The target is a DUF6265 domain-containing protein from Sphingomonadaceae, possibly just one domain of it. Its site consists of strands rich in hydrophobic and aromatic side chains, bordered by loops bearing acidic residues and a tryptophan. The binder is a nanobody, numbered sequentially along its chain rather than by an antibody scheme. Every structure and binding outcome here comes from computation, not measurement.

Target sequence: MKPVCLVMFLAALSSPPAMADETRVAPPGHVPPPAAIESLAWLAGHWEGTGIDGHAAIETYSPPLAGAIVGHFVQTDAQGAIAFSEFVHIVEADGSLVLRLKHFDAGLKGWEEKAEVQSFPLVAIADGAVYFDGLTMRRDGENGLVSAVVFRRGDGSTGELVFRYTKAGPTR

Starting nanobody: QVQLQESGGGLVQAGGSLRLSCVASGRIDSGSTMVWFRQAPGKERKFVAAIFKFSTDYAESVKGRFTISRDNAKNTVHLQMNSLKPEDTAVYYCHSIDIPRYEEYWGKGTQVTVSS

This is the structural model for those sequences.
Amino acid sequence: MKPVCLVMFLAALSSPPAMADETRVAPPGHVPPPAAIESLAWLAGHWEGTGIDGHAAIETYSPPLAGAIVGHFVQTDAQGAIAFSEFVHIVEADGSLVLRLKHFDAGLKGWEEKAEVQSFPLVAIADGAVYFDGLTMRRDGENGLVSAVVFRRGDGSTGELVFRYTKAGPTR
Amino acid sequence: QVQLQESGGGLVQAGGSLRLSCVASGRIDSGSTMVWFRQAPGKERKFVAAIFKFSTDYAESVKGRFTISRDNAKNTVHLQMNSLKPEDTAVYYCHSIDIPRYEEYWGKGTQVTVSS
């Protein structure tokens, strides 16, 4: 019997988005710091938790290979069906790291145009944490992962969405 | 720049109905959430109903009485409110998270007052 935290379905729906506490944005003139993909080897694995509106979400990342980590994110809806997914590359570029992704619907139809990607250059690395420009991934205890992404509001202020995960056990 | 504008609020007797609308002034991607919240005087803002793709969710207090729907052709979300009760009195706010653009929007609210 695995210890299962009760999934909190209320986090995103029952309250306004939190202040941007987890994310960091690049300051003006920021140059991405030197980094190697091996610094992110701790991301490898399958992470299960909750996302938008408290519905189930997952993230999965490969071990580093060829200067890259390849992964994906899946968000479910209230009925447990796939609402959307993301395909993710974290790659070495210009001596640093950049995270790139595209969004897809449940039928694998992309939201971005063919040549368009969402791109998040590195801002900082700390022990057990990586801060891309507006997108953070960090360890949360021994088996936890927190991912967060900044969202802009119409008045120029920012908020963030926070995804909390536990590392899944081995699959068969 | 997307702006959300609610309409359809007003004064209604208990047991009556109202239909709220939330119109977006710009294109809202089909991957966006649309949520109704309400705030009674002196209370915190509370979730009412949400629609994301074809999936809907409701606060327990409104299930069976309220129906959320979306008209993508008109960039509009509706909240059909039936069997209204005095405890439904609140300012109703429309909210959206535009996932592909990483943007969040709030409307300014519309007052609903249910008299006994």
């Amino acid at each position: 019997m695995k210890p299962v935290c009760l999934v909190m379905f209320l986090a995103a729906l029952s309250s306004p988005p939190a202040m941007a506490d987890e994310t960091r944005v690049a300051p003006p003139g920021h140059v991405p710091p030197p980094a190697a993909i091996e610094s992110l080897a701790w991301l490898a694995g399958h992470w299960e938790g909750t996302g938008i509106d408290g519905h189930a979400a997952i993230e999965t990342y490969s071990p580093p290979l060829a200067g890259a980590i390849v992964g994906h994110f899946v968000q479910t809806d209230a009925q447990g069906a796939i609402a959307f997914s993301e395909f993710v590359h974290i790659v070495e570029a210009d001596g640093s790291l950049v995270l790139r992704l595209k969004h897809f619907d449940a039928g694998l139809k992309g939201w971005e145009e063919k040549a368009e990607v969402q791109s998040f250059p590195l801002v900082a690395i700390a022990d057990g944490a990586v801060y891309f420009d507006g997108l953070t991934m960090r360890r949360d205890g021994e088996n936890g992962l927190v991912s967060a992404v900044v969202f802009r509001r119409g008045d120029g202020s920012t908020g963030e969405l926070v995804f909390r995960y536990t590392k899944a056990g081995p699959t068969r | 720049q997307v702006q959300l504008q609610e309409s359809g609020g007003g004064l209604v007797q208990a047991g009556g109905s109202l239909r709220l609308s939330c119109v977006a002034s710009g294109r809202i991607d089909s991957g966006s959430t649309m949520v109704w919240f309400r705030q009674a005087p002196g209370k915190e803002r509370k979730f009412v109903a949400a629609i994301f793709k074809f999936s809907t969710d409701y606060a327990e207090s409104v299930k069976g009485r309220f129906t959320i729907s979306r008209d993508n052709a008109k960039n509009t979300v509706h909240l059909q409110m039936n069997s209204l009760k005095p405890e439904d009195t609140a300012v109703y706010y429309c909210h959206s998270i535009d996932i592909p653009r990483y943007e969040e929007y709030w409307g300014k609210g519309t007052q609903v007052t249910v008299s006994s």

At the start, the binder's CDR3 lies against the target's F84, W111 and F151 and pairs backbone to backbone with its R152, while CDR2 meets the target's D77, Q79, A83 and F84. Each variant is compared with the parent, the best design so far.

## Position 31

Q: The binder's G31, in CDR1, only grazes the target's W111. What does G31->S do?

A: The modelled interface is about as good as before, so the parent stays. Serine packs against W111, but the pose shifts and contacts with the target's Q79, L161 and I52 are lost, perhaps cancelling the gain.

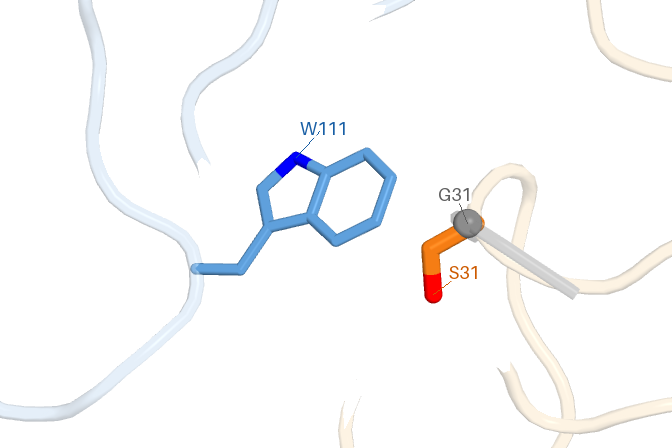
G31->S beside the target's W111, with the old side chain gray, the new one orange and target residues blue. These views use one predicted model apiece and draw its polar contacts as dashes; the discussion ignores those that don't recur across predictions.

## Positions 33 and 102

Q: The binder's T33, in CDR1, brushes the target's I52 and D53. Its Y102, in CDR3, hydrogen-bonds to the target's H103 and R152 backbone and packs on H103, Q118, F120, V149 and F151. What follows from T33->R with Y102->R?

A: The pair is predicted to improve binding and is carried forward. In a shifted pose, R33 packs on I52 and forms a salt bridge with D53. R102 gives up H103 but hydrogen-bonds to Q118, retaining the backbone bond and the packing on F120, V149 and F151. Either substitution could be responsible.

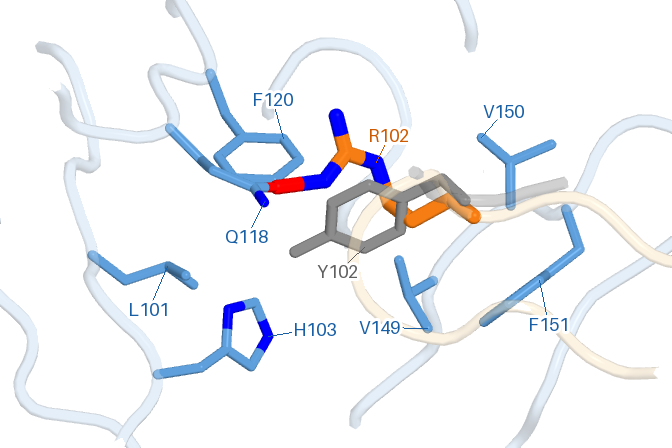
Y102->R among the target's H103, Q118, F120, V149 and F151.

## Positions 57 and 103

Q: The binder's D57, in CDR2, scarcely reaches the target's D53 and H55, and its E103, in CDR3, scarcely reaches F151 and R152. How does D57->G with E103->D fare?

A: This variant is expected to reduce affinity and is dropped. It yields no reliable pose, and such faint original contacts do not explain why.

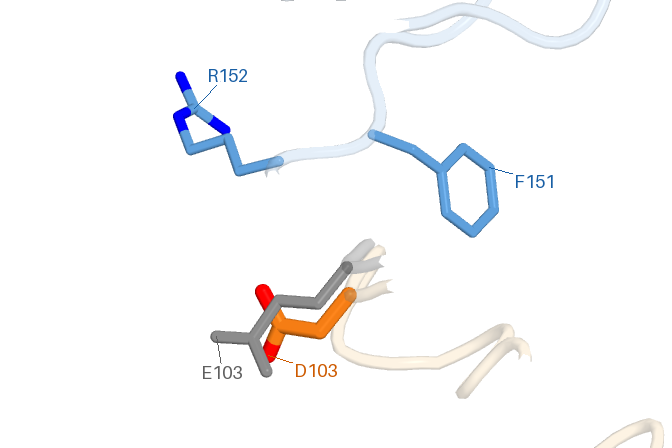
E103->D near the target's F151 and R152.

## Positions 99 and 105

Q: In CDR3, I99 packs on the target's F84 and W111, while Y105 just skims its G154. What about I99->P with Y105->H?

A: The modelled interface deteriorates sharply, and the parent stands. No dependable pose emerges. Proline restricts the backbone and may distort the loop, though the histidine could contribute too.

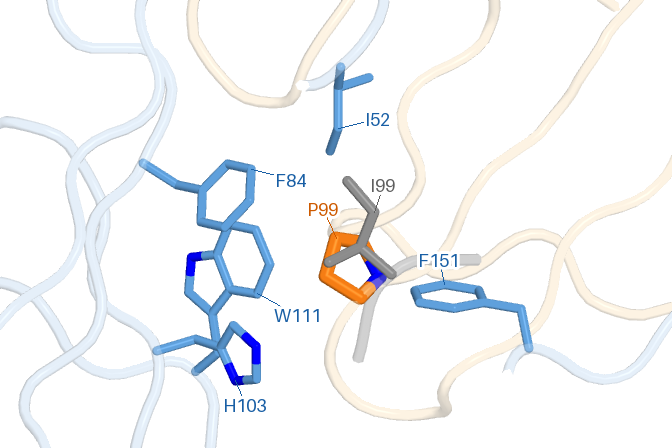
I99->P amid the target's I52, F84, H103, W111 and F151.

## Position 33

Q: The binder's R33 rests on the target's I52 and pairs with its D53. What happens with R33->G?

A: It is predicted to impair binding, so arginine stays. The nanobody cannot be placed with confidence. Glycine offers neither charge nor side-chain packing, which suggests that one or both help anchor CDR1.

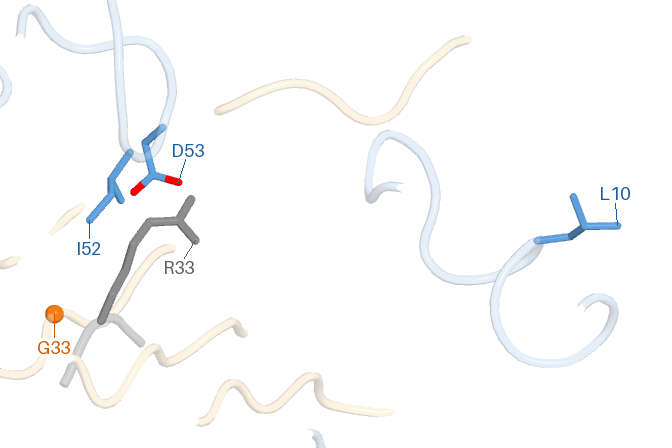
R33->G near the target's L10, I52 and D53.

## Position 102

Q: The binder's R102 hydrogen-bonds to the target's Q118 and R152 backbone while lying across F120, V149 and F151. What does R102->N bring?

A: Asparagine is expected to reduce affinity and is not kept. The pose is uncertain. This short polar side chain probably cannot cover the hydrophobic patch as arginine's long stem or tyrosine's ring does.

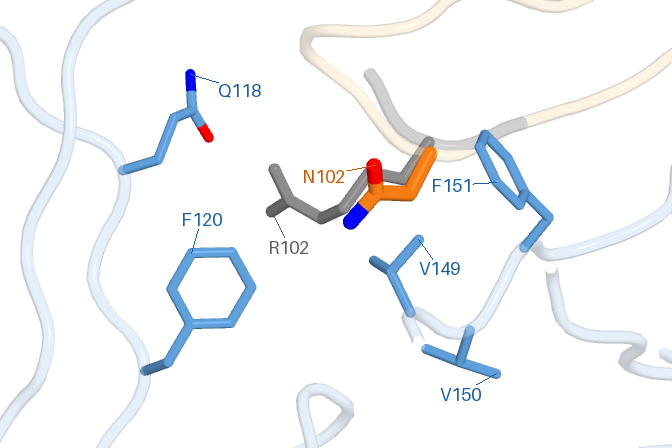
R102->N by the target's Q118, F120, V149 and F151.

## Position 100

Q: P100, in CDR3, packs on the target's W111 and hydrogen-bonds through its backbone to Q118. How does P100->R compare?

A: The modelled interface improves, making this variant the parent. The pose shifts, and arginine keeps both contacts while adding packing on the target's E112 and a salt bridge to E116. A long, positive side chain plausibly suits this acidic loop.

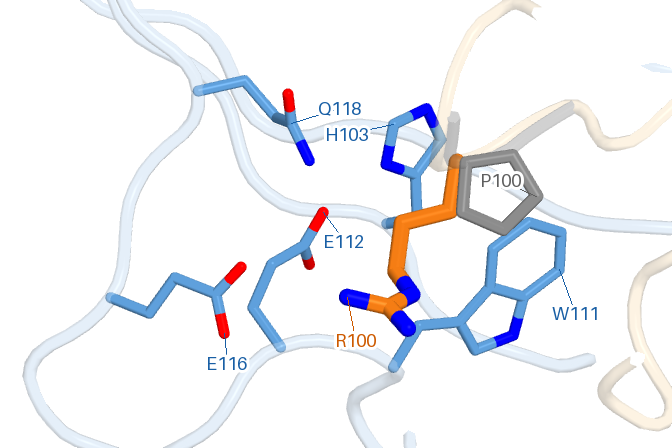
P100->R beside the target's W111, E112, E116 and Q118.

## Charge at position 33

Q: The binder's R33 now touches the target's L10 and still pairs with D53. What is the effect of R33->D?

A: The substitution is predicted to impair binding and is set aside. Aspartate finds no stable contact. In the shifted pose, CDR2 loses its packing on the target's D77, A83 and F84, though contacts appear with H55 and W111. Losing the salt bridge and facing D53 with another acid is the likely cause.

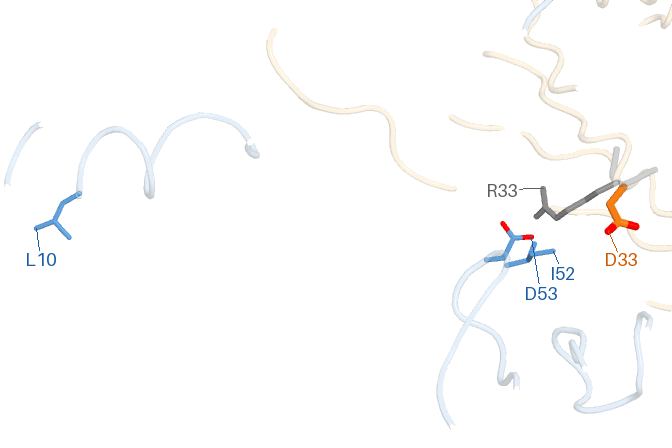
R33->D near the target's L10, I52 and D53.

## Position 57

Q: The binder's D57 now packs on the target's A78 and sits near the like charge of its D53. What does D57->P do?

A: The modelled interface deteriorates, so aspartate remains. Proline makes no lasting contact, and CDR2 rearranges, gaining contacts with the target's I52, H55 and A83 but losing its packing on D77. The backbone constraint may outweigh any relief from repulsion.

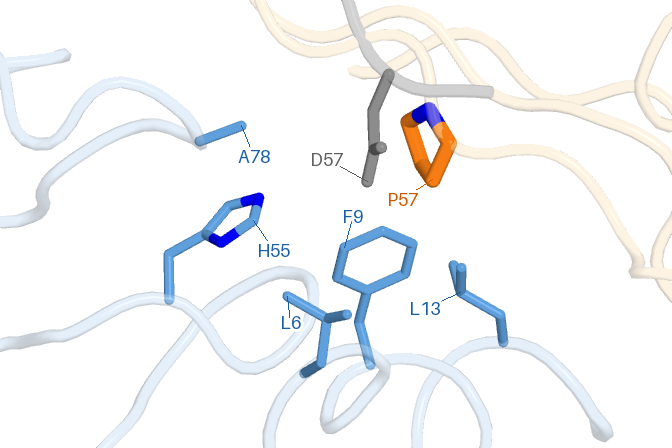
D57->P near the target's H55 and A78.

## Charge at position 102

Q: The binder's R102 still spans the target's F120, V149 and F151, bonding to Q118 and the R152 backbone. What about R102->E?

A: Glutamate is expected to reduce affinity greatly and is discarded. No trustworthy pose is found. A carboxylate is costly to bury against hydrophobic residues, which may explain the size of the setback.

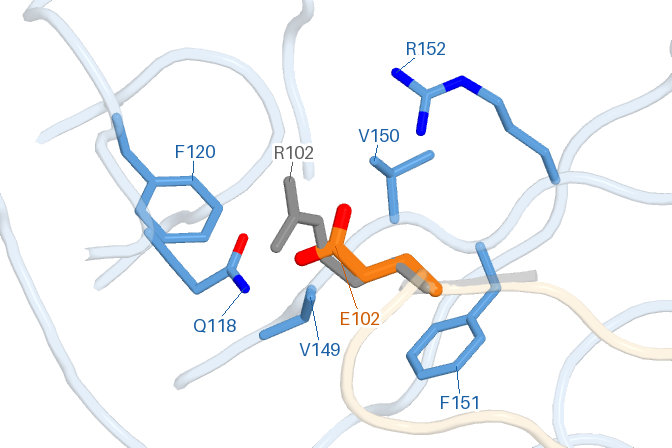
R102->E by the target's Q118, F120, V149, F151 and R152.

## Position 55

Q: S55, in CDR2, hydrogen-bonds to the target's D77 and Q79 and packs against D77. How does S55->M fare?

A: Methionine is predicted to impair binding, and serine stays. The pose moves, and M55 packs on the target's A83 instead. It has no hydroxyl, and hydrophobic contact apparently does not repay the lost hydrogen bonds.

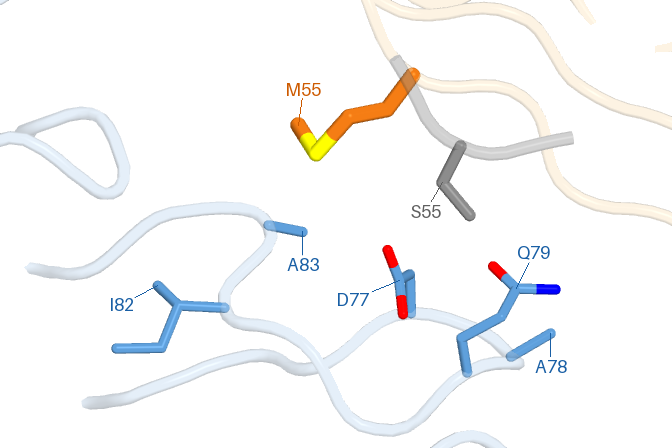
S55->M beside the target's D77, Q79 and A83.

## A hydrophobe at position 102

Q: The binder's R102 combines packing on the target's F120, V149 and F151 with bonds to Q118 and the R152 backbone. What does R102->L give?

A: The modelled interface deteriorates, leaving the parent in place. Leucine preserves the packing and backbone pairing but cannot hydrogen-bond to Q118, and as the pose shifts the binder's R100 loses its bond to Q118 too. Packing alone seems insufficient: both tyrosine and arginine add a polar tip.

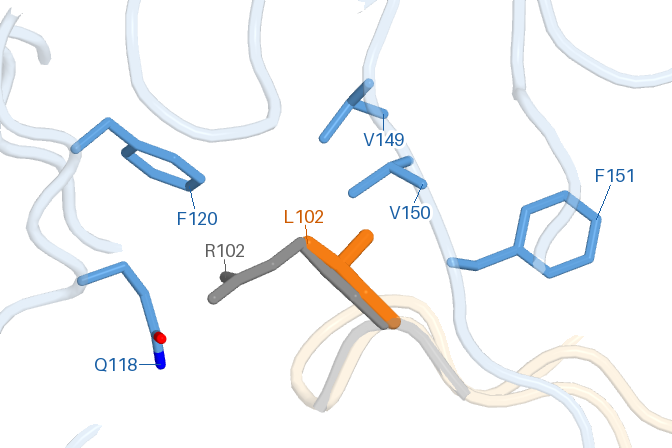
R102->L against the target's Q118, F120, V149 and F151.

## Histidine at position 100

Q: The binder's R100 touches the target's W111 and E112, pairs with E116 and bonds through its backbone to Q118. What follows from R100->H?

A: Predicted binding is essentially unchanged, and arginine is retained. Histidine keeps the W111 and Q118 contacts but loses E112 and E116. The salt bridge therefore looks dispensable, and the earlier gain may owe more to replacing proline.

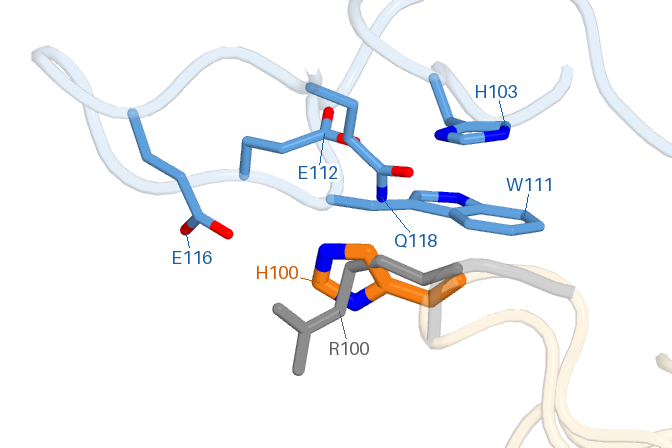
R100->H near the target's W111, E112, E116 and Q118.

## Length at position 57

Q: The binder's D57 rests on the target's A78, close to its acidic D53. What does D57->E change?

A: Expected affinity stays about level, so the parent is unchanged. Glutamate keeps A78 and reaches the target's H55, adding packing and a hydrogen bond. These new contacts seem to count for little.

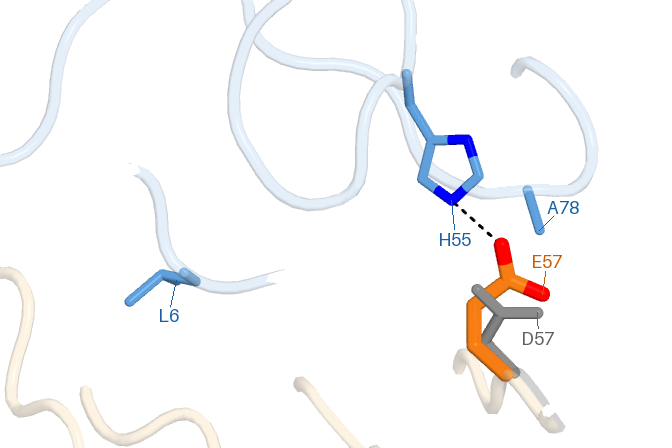
D57->E beside the target's H55 and A78.

## Position 97

Q: I97, in CDR3, packs on the target's F151. What happens with I97->F?

A: Phenylalanine is expected to enhance affinity and joins the parent. It covers both F151 and the target's L161. With the pose shifted, the binder's E104 also packs on F151 and gains a backbone hydrogen bond to the target's G154. The larger ring probably fills this hydrophobic surface better and helps seat the loop.

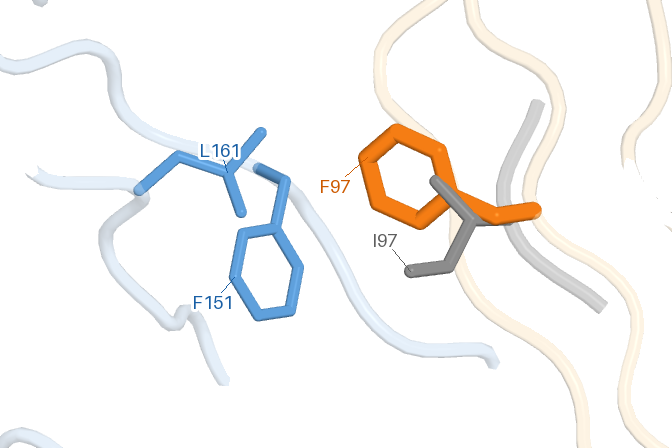
I97->F against the target's F151 and L161.

## Positions 31 and 53

Q: The binder's G31 grazes the target's W111, and its K53, in CDR2, packs on that same ring. What comes of G31->S with K53->A?

A: Together they are predicted to improve binding, and both are kept. S31 packs on W111, A53 only brushes the target's A83, and the binder's R33 loses contact with I52. Serine alone made no clear difference in an earlier parent, so removing lysine may matter, perhaps by making room at W111, but K53->A is never tested alone.

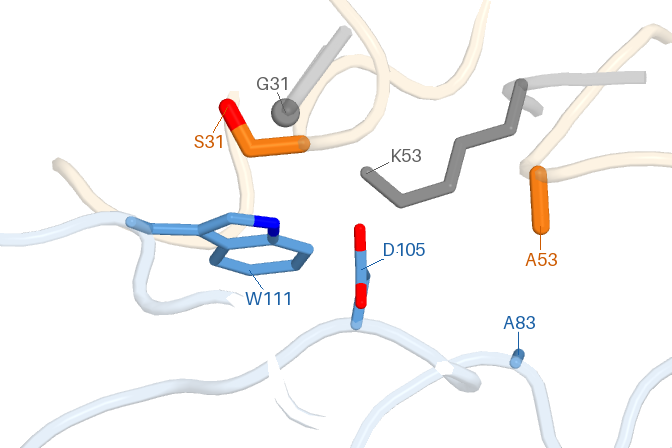
K53->A and G31->S around the target's A83, D105 and W111.

## Proline at position 31

Q: The binder's S31 lies against the target's W111. How does S31->P compare?

A: The modelled interface deteriorates severely, so serine remains. Proline touches both W111 and the target's F84, and the shifted pose adds contacts with I52, D53 and Q75 while losing one between the binder's Y105 and the target's G154. The contacts do not account for so large a decline; backbone strain in CDR1 is one possibility.

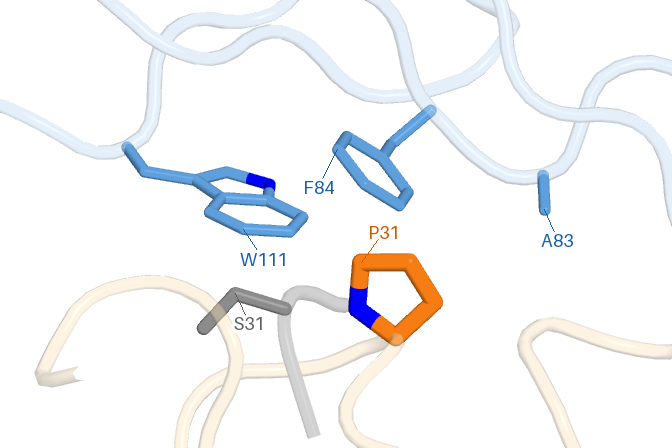
S31->P near the target's A83, F84 and W111.

## Valine at position 99

Q: The binder's I99 packs on the target's F84 and W111. What does I99->V do?

A: The modelled interface holds steady, and isoleucine stays. Valine touches the same two rings, and the binder's Q1 gains a hydrogen bond to the target's G154 backbone. Either branched hydrophobe appears adequate.

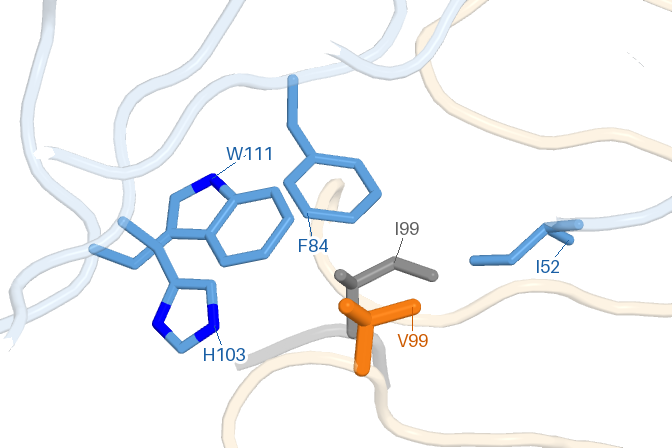
I99->V among the target's I52, F84, H103 and W111.

## What this target wants

The best design carries G31->S, T33->R, K53->A, I97->F, P100->R and Y102->R. Its modelled interface is confident, and it is predicted to bind far better than the starting nanobody.

Final nanobody: QVQLQESGGGLVQAGGSLRLSCVASGRIDSSSRMVWFRQAPGKERKFVAAIFAFSTDYAESVKGRFTISRDNAKNTVHLQMNSLKPEDTAVYYCHSFDIRRREEYWGKGTQVTVSS

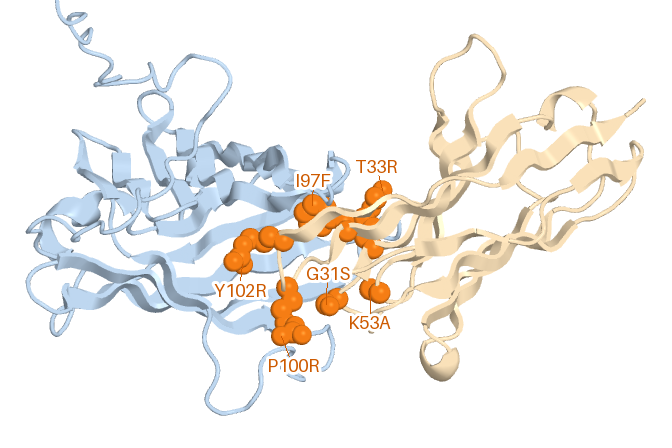
The final complex, with the target pale blue, the binder pale orange and side chains that differ from the start as orange spheres.

The predictions favor a CDR3 that covers the target's hydrophobic surface and pairs with its backbone at R152 and G154, through binder positions 102 and 104. They favor an aromatic ring at 97 for the target's F151 and L161, and a branched hydrophobe at 99 for F84 and W111. Position 102 does best with a long side chain and a hydrogen-bonding tip, as arginine provides across the target's F120, V149 and F151 and at Q118. Position 100 accepts arginine or histidine against W111.

Outside CDR3, the predictions favor arginine at binder position 33 facing the target's D53, a small hydrogen-bonding residue at 55 for D77 and Q79, and serine at 31 together with alanine at 53. Position 57 takes either acid.

They disfavor glycine or aspartate at 33, methionine at 55, and asparagine, leucine or especially glutamate at 102. Proline fares poorly at 31 and 57 and is suspect at 99, even though at 31 it adds contacts.